# Side-chain recognition on a PqqD family protein

The surface covered by this binder consisted mostly of β-strands and their adjoining loops, where valines, alanines and an exposed phenylalanine lay among polar and charged groups. It belonged to a PqqD family protein from Leifsonia shinshuensis, and the binder was an 82-residue miniprotein. All structures and outcomes described here were predicted by computation, and none was tested in an experiment.

Target sequence, possibly one domain of the protein: MVHRHARAVVSVETAAGRWAVADVTDFRQFVLTGTSGALWRSFDGHAPDGELVDRLLAAYPGHPASARAECRALIDELVTLRLLEPTHRPEQEQADDAGNGAAR

Starting binder: NSSSSLEIFLLLVLVDEEEDLYVLLIAVYNIETKEVDKEKSFLVSSAVSKEEQKEIYEKYKDELEEKGIDERQLKRVEKALQ

A model of the two together, with the target as the first chain:
């Protein structure tokens, strides 16, 4: 999957890895920190999510085995909030033999 | 034509909930592409309190009106500054 910042979203980095984010069409506002804040700048519509997560986790070689799944869940949350949008259809990405997003 | 395809938003954006700090931001939005133009969007203010943002807003309000920012945008920000 490849993502970009949603087209109606404006953001500003207020400290390293802390982003103030707003949607201009409905005026929703978010402050992104932690893993989401660390990844936010890297969503450029070109790099696959897996590559971005690989780069992040390479900086923390002692990370738990669950860290990759946690990063993907955070990316999915940003998509659910409409702060990220895909640049390719999921079928082209073959993203989800296991994926059923019916859970909360 | 620049004014017909672009909409200018003035936003009061929370940047630190614990310190109650905000910025004033101009976001330029292309109505045709439905996309923020990040190169034309910019901060009007530094991250300061809502009270200080009100002072900054009043200082720039006339310039913003002259540049064609919609009265609906201005009213929304005025409400947020209360």
């Amino acid at each position: 999957m490849v993502h970009r910042h949603a087209r109606a979203v404006v953001s500003v980095e207020t400290a390293a890895g802390r982003w103030a984010v707003a949607d201009v069409t409905d005026f929703r506002q978010f402050v992104l920190t932690g893993t989401s804040g660390a990844l936010w700048r890297s969503f450029d519509g070109h790099a696959p999510d897996g590559e971005l997560v690989d780069r992040l986790l390479a900086a923390y070689p002692g990370h738990p085995a669950s860290a990759r799944a946690e990063c993907r869940a955070l990316i999915d949350e940003l998509v659910t909030l409409r702060l990220l949008e895909p640049t390719h259809r999921p079928e082209q990405e073959q993203a989800d033999d296991a994926g059923n997003g019916a859970a909360r | 034509n620049s004014s017909s395809s672009l909409e200018i938003f003035l936003l009061l954006v929370l940047v630190d909930e614990e310190e109650d700090l905000y910025v004033l931001l101009i976001a330029v939005y292309n109505i045709e592409t439905k996309e923020v133009d990040k190169e034309k969007s910019f901060l009007v203010s530094s991250a300061v309190s809502k009270e200080e943002q009100k002072e900054i807003y009043e200082k720039y309000k006339d310039e913003l009106e002259e540049k064609g920012i919609d009265e609906r945008q201005l009213k929304r920000v005025e409400k947020a500054l209360q």

Each trial mutated the running best, initially the starting binder, and was compared with it.

## Trial 1: phenylalanine in place of Leu14

The backbone of Leu14, in the binder's first strand, hydrogen-bonded to target Gln29. Put simply, phenylalanine here was predicted to make the binder stick less tightly. The ring reached target Ala20, Val21, Ala22 and Gln29, but the hydrogen bond passed to binder Val13, and binder Phe9 and Leu11 left target Phe27. Accommodating the ring probably displaced the strand.

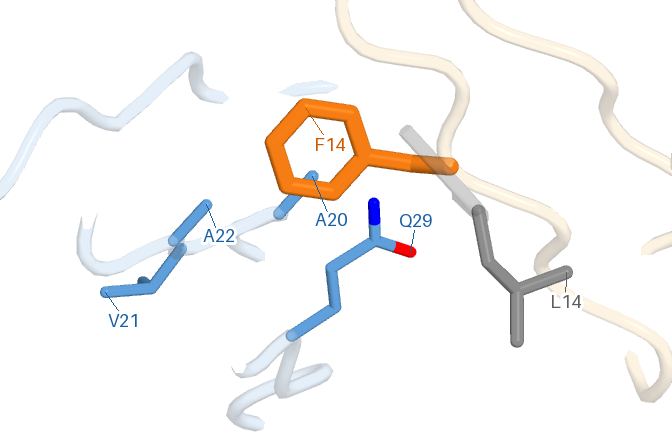
Phenylalanine in place of Leu14 near target Ala20, Val21, Ala22 and Gln29, with the old side chain gray, the new one orange and target residues blue. Throughout, dashed lines are the polar contacts of just the one model drawn; the discussion ignores those that don't recur across predictions.

## Trial 2: tyrosine in place of Leu43

Leu43, in a binder loop, rested against target Val12. Tyrosine yielded a much looser binder in the prediction. It still touched Val12, so the contacts did not explain the loss, although a rigid, hydroxyl-bearing ring may have suited this nonpolar spot poorly.

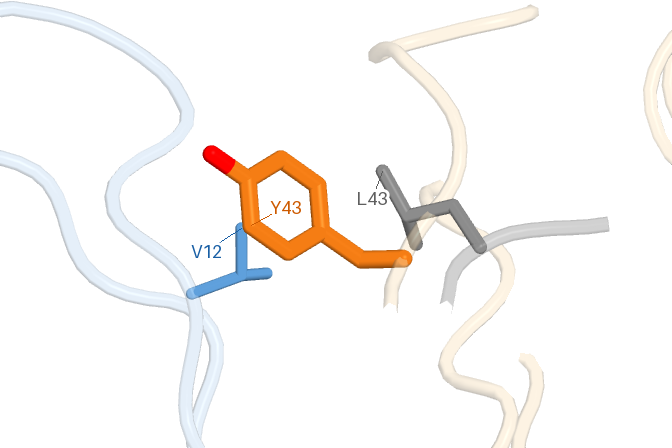
Tyrosine in place of Leu43, beside target Val12.

## Trial 3: asparagine in place of Glu35

Glu35, in the binder's third strand, formed a salt bridge with target Arg4 and lay against target Arg7. Versus the running best, the asparagine variant was predicted to bind worse. It kept the Arg7 contact but lost the bridge, and binder Leu14 lost its hydrogen bond. A short, neutral amide was probably a poorer partner for arginines.

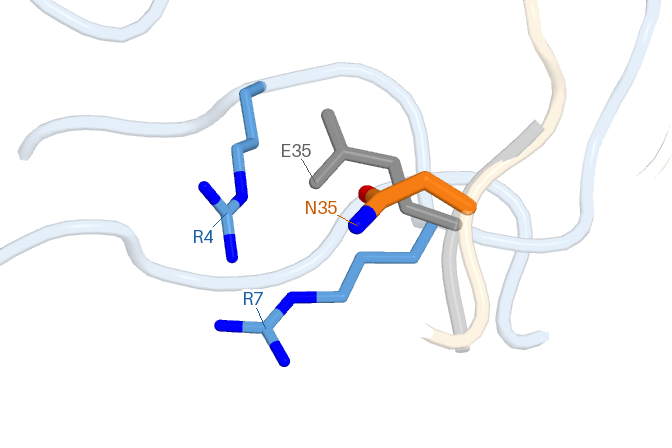
Asparagine in place of Glu35, with target Arg4 and Arg7.

## Trial 4: alanine in place of Val23, proline in place of Ala47

Neither Val23, in the binder's second strand, nor Ala47, in a loop, touched the target consistently. With both mutations introduced, the computed verdict for binding was improvement, and both were carried forward. The new residues also stayed clear of the target, leaving the gain unexplained by contacts. Loop stiffening by proline was one possibility, but neither mutation was tried alone.

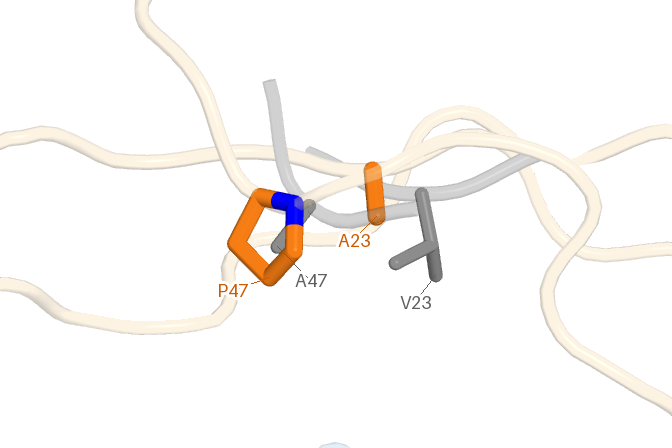
Alanine in place of Val23 and proline in place of Ala47, with no target residue near enough to draw.

## Trial 5: tyrosine in place of Phe9, methionine in place of Leu11, phenylalanine in place of Leu14, valine in place of Leu25

In the binder's first strand, Phe9 touched target Val24 and Phe27, Leu11 touched Phe27, and Leu14 met Gln29 and Val31. Second-strand Leu25 covered target Val10. The variant behaved in the model as a severely compromised binder. The first-strand replacements kept or extended their contacts, while Val25 exchanged target Val10 for Val12. Uncovering Val10 may have hurt, and Phe14 had already fared poorly, but blame could not be apportioned.

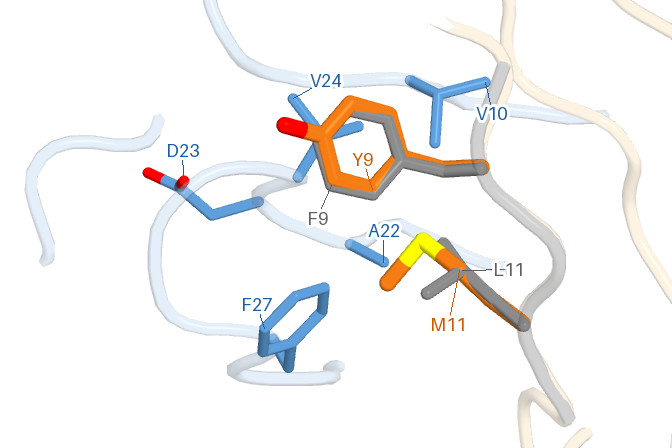
Methionine in place of Leu11 and tyrosine in place of Phe9, with target Val10, Ala22, Asp23, Val24 and Phe27.

## Trial 6: isoleucine in place of Leu25

Binder Leu25 contacted the target at Val10. Isoleucine was predicted to make the binder stick more tightly, and it joined the running best. It spanned target Val10 and Val12, while binder Pro47 reached target Thr14 and the first strand's contacts rearranged. Isoleucine's β-branch favors strands, and its shape probably fitted the neighboring valines better.

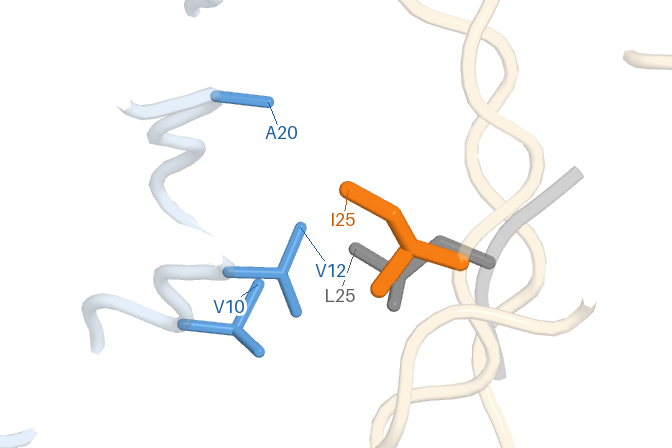
Isoleucine in place of Leu25, with target Val10, Val12 and Ala20.

## Trial 7: lysine in place of Leu10, isoleucine in place of Val15

In the binder's first strand, Leu10 had no lasting target contact, whereas Val15 touched target Val31 and made a backbone hydrogen bond to target Arg18. Together the mutations yielded a looser predicted binder. Lys10 found no partner, Ile15 traded the old contacts for target Thr14, and binder Leu11, Ala27 and Val36 lost contacts. Either mutation could have unsettled the fit.

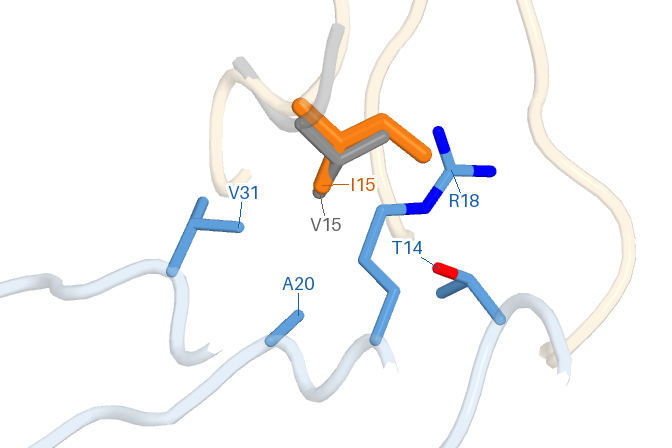
Isoleucine in place of Val15, with target Thr14, Arg18, Ala20 and Val31.

## Trial 8: isoleucine in place of Val15

Binder Val15, the partner of target Arg18 and Val31, was now mutated alone. Versus the running best, the variant was expected to bind about equally well, and it was not kept. Ile15 lay against target Arg18 and Ala20 without the hydrogen bond, so new packing may have offset what was lost.

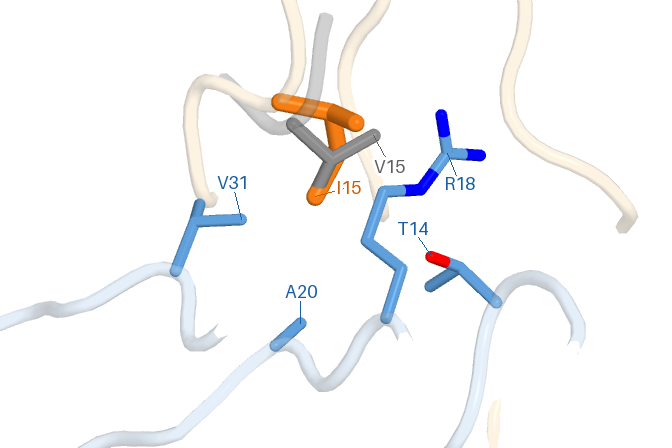
Isoleucine in place of Val15 alone, near target Thr14, Arg18, Ala20 and Val31.

## Trial 9: lysine in place of Leu10

Binder Leu10 lay outside the interface. With lysine introduced alone, the predicted verdict for binding was impairment. Lysine likewise touched nothing on the target, yet binder Leu11, Val15 and Val36 lost contacts. In this pose leucine may have supported the binder's own structure, and its removal probably accounted for trial 7.

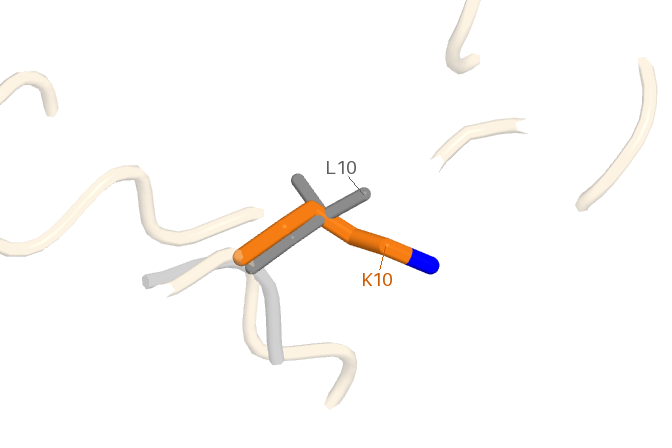
Lysine in place of Leu10, with no target residue near enough to draw.

## Trial 10: tyrosine in place of Ile25, asparagine in place of Lys38

Binder Ile25 bridged target Val10 and Val12, and Lys38, in a loop, grazed target His5. The variant behaved computationally as a greatly compromised binder. It could not be placed reliably on the target, so its contacts were unknown. Crowding of the valines by tyrosine was plausible, though asparagine may have contributed.

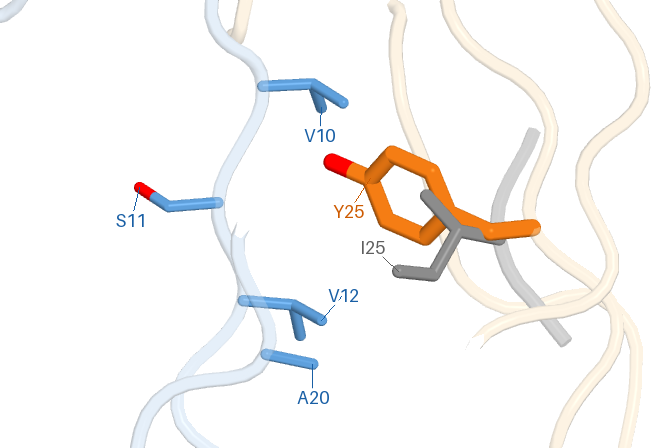
Tyrosine in place of Ile25 in an uncertain pose, with target Val10, Ser11, Val12 and Ala20.

## Trial 11: histidine in place of Tyr29

Tyr29, in the binder's second strand, covered target Ala8, Val24 and Thr25. Put simply, histidine made the modelled binder stick less tightly. It held none of those contacts, and binder Ile25 slipped off target Val10. The smaller, more polar ring apparently could not fill this largely nonpolar patch.

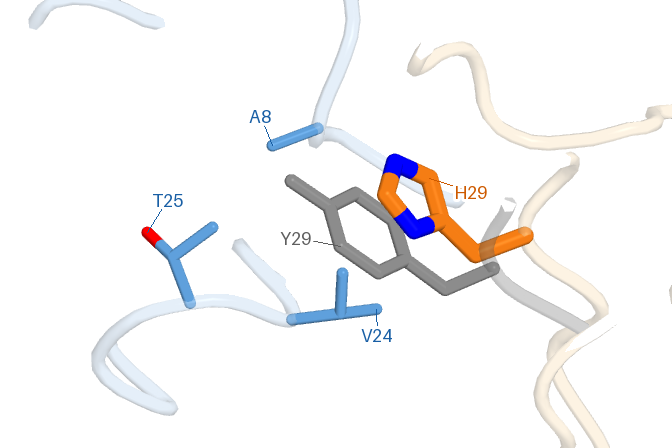
Histidine in place of Tyr29, with target Ala8, Val24 and Thr25.

## Trial 12: tyrosine in place of Phe9

Binder Phe9 leaned on target Val24 and Phe27. Tyrosine yielded a predicted binder roughly equivalent to the running best and was not adopted. Both contacts survived, suggesting that the ring did the packing and the hydroxyl mattered little.

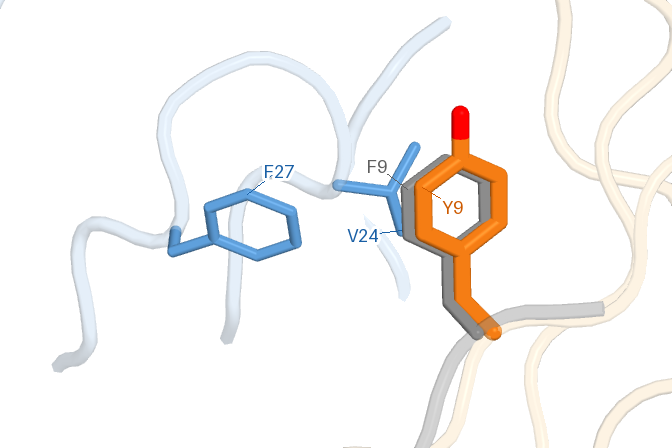
Tyrosine in place of Phe9, with target Val24 and Phe27.

## Trial 13: isoleucine in place of both Leu11 and Val13

In the binder's first strand, Leu11 touched target Ala22, and Val13 touched target Ala20 and Gln29. The variant was predicted to bind about as well as the running best, which remained unchanged. The isoleucines kept the same partners, as might be expected of conservative aliphatic exchanges.

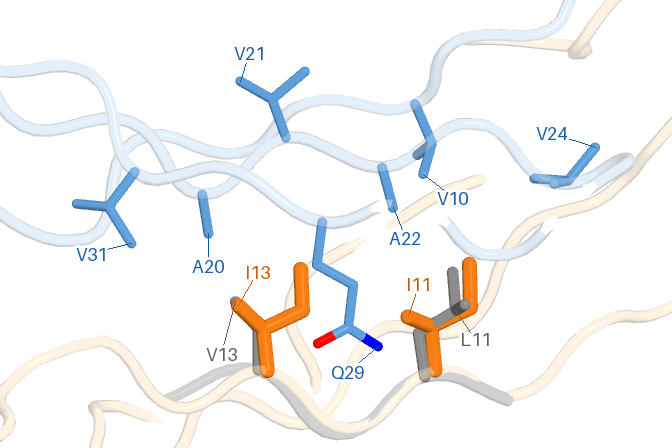
Isoleucine in place of Leu11 and Val13, near target residues including Ala20, Ala22 and Gln29.

## Trial 14: methionine in place of Phe9, phenylalanine in place of Leu11, alanine in place of both Leu43 and Pro47

Binder Phe9 met target Val24 and Phe27, and Leu11 met Ala22. The binder's loop residues Leu43 and Pro47 touched target Val12 and Thr14, respectively. For this combination, the computed verdict on binding was impairment. Met9 and Ala43 kept their partners and Phe11 added target Val24 and Phe27, but Ala47 only brushed Thr14. Thinner loop packing may have outweighed the additions, though no mutation was isolated.

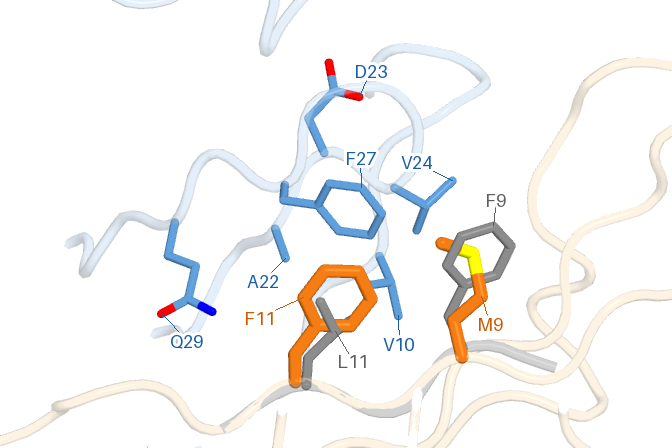
Phenylalanine in place of Leu11 and methionine in place of Phe9, near target residues including Ala22, Val24 and Phe27.

## Trial 15: lysine in place of Leu10, isoleucine in place of Val15, tyrosine in place of Leu21, methionine in place of Gln53

Of these binder residues, only Val15 engaged the target, at Arg18 and Val31. Leu21 lay in the second strand and Gln53 in the first helix. The variant behaved as an improved binder in the prediction, and all four mutations were carried forward.

The pose shifted. Lys10 now touched target Val24 and hydrogen-bonded to its backbone, the backbones of Val13 and Ile15 bonded to target Gln29, and Tyr21 covered target Val12 and Thr14. Met53 remained outside the interface. Binder Leu12 took over target Val24 and Phe27 from Phe9. Lys10 and Ile15 had fared poorly as a pair, so their value apparently depended on the added mutations and the new pose.

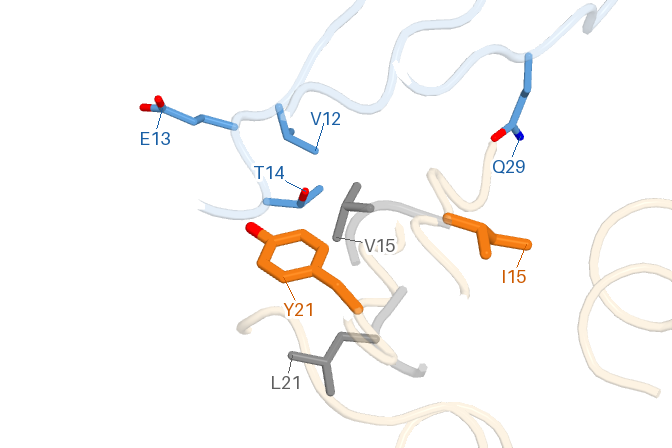
Isoleucine in place of Val15 and tyrosine in place of Leu21, with the old binder laid onto the new pose beside target Val12, Glu13, Thr14 and Gln29.

## Trial 16: asparagine in place of Asp16, histidine in place of Tyr21

Asp16, in the binder's first strand, formed a salt bridge with target Arg18, hydrogen-bonded to Thr14 and touched Val31. Binder Tyr21 covered target Val12 and Thr14. The pair of mutations was predicted to make the binder stick far less tightly. Asn16 retained everything except the bridge, while His21 bonded to the Thr14 backbone but left Val12. Lost charge pairing, lost nonpolar cover or both could have been responsible.

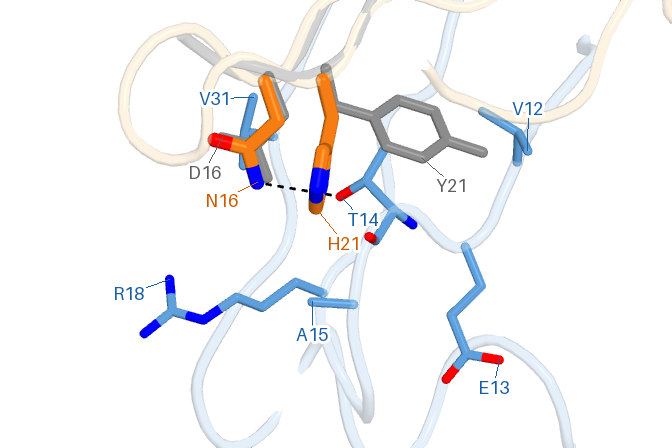
Asparagine in place of Asp16 and histidine in place of Tyr21, near target residues including Val12, Thr14, Arg18 and Val31.

## Trial 17: tyrosine in place of Arg76

Arg76, in the binder's second helix, lay against target Phe27. Tyrosine yielded a looser binder in the model. The contact persisted and so offered no clear explanation, although arginine may have supplied a cation–π attraction that a neutral ring could not.

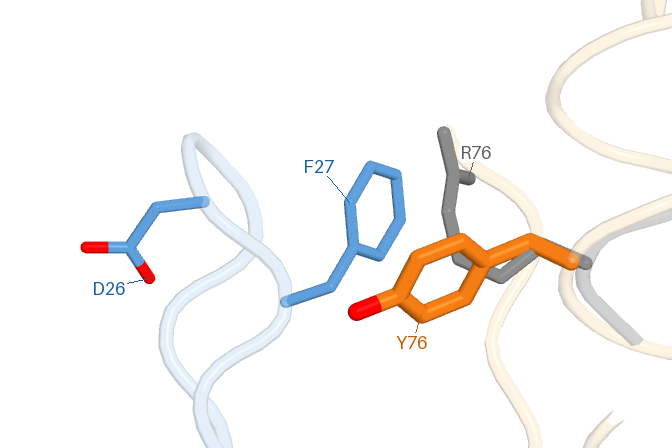
Tyrosine in place of Arg76, with target Asp26 and Phe27.

## Trial 18: isoleucine in place of Tyr21

Binder Tyr21 rested on target Val12 and Thr14. Versus the running best, the isoleucine variant was predicted to bind about equally well, and tyrosine stayed. Ile21 kept Thr14, while binder Ala23 picked up Val12. An aromatic ring therefore seemed dispensable, and the lost salt bridge became the likelier, though unproven, cause in trial 16.

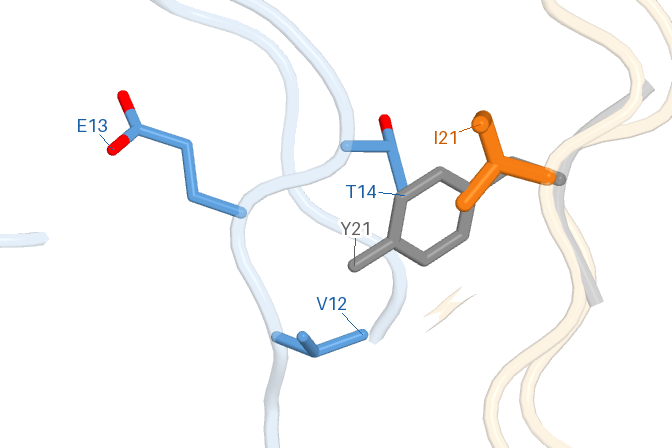
Isoleucine in place of Tyr21, with target Val12, Glu13 and Thr14.

## What the target wanted from a binder

The best design came from trial 15 and combined Lys10, Ile15, Tyr21, Ala23, Ile25, Pro47 and Met53. It was predicted to bind far better than the starting binder, with a confidently modelled interface.

Final binder: NSSSSLEIFKLLVLIDEEEDYYALIIAVYNIETKEVDKEKSFLVSSPVSKEEMKEIYEKYKDELEEKGIDERQLKRVEKALQ

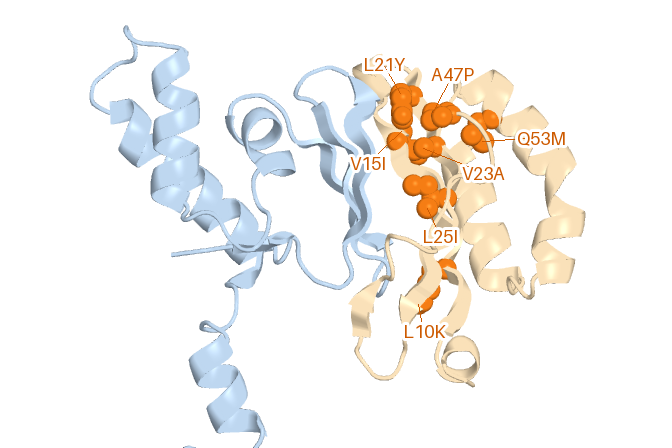
The final complex, with the target pale blue, the binder pale orange and side chains differing from the start shown as orange spheres.

The predictions favored strands held by backbone hydrogen bonds, from binder Val13 and Ile15 to target Gln29 and from binder Val36 to target Arg7. Around these they favored nonpolar cover: binder Leu12 on target Val24 and Phe27, Leu14 across target Val10, Val12 and Ala22, Tyr29 on target Val24 and Thr25, and tyrosine or isoleucine at position 21 on target Thr14. Isoleucine was preferred at binder position 25, although that was established before the pose shifted, and Lys10 found a partner only afterwards.

Among charged residues, the predictions favored binder Asp16 and Glu19 beside target Arg18, Glu35 beside target Arg7, and Arg76 against target Phe27. They argued against neutralizing binder position 35 and probably 16, against histidine at 29, and against aromatic rings at 14, 43, 76 and probably 25, at least in the poses where each was tried.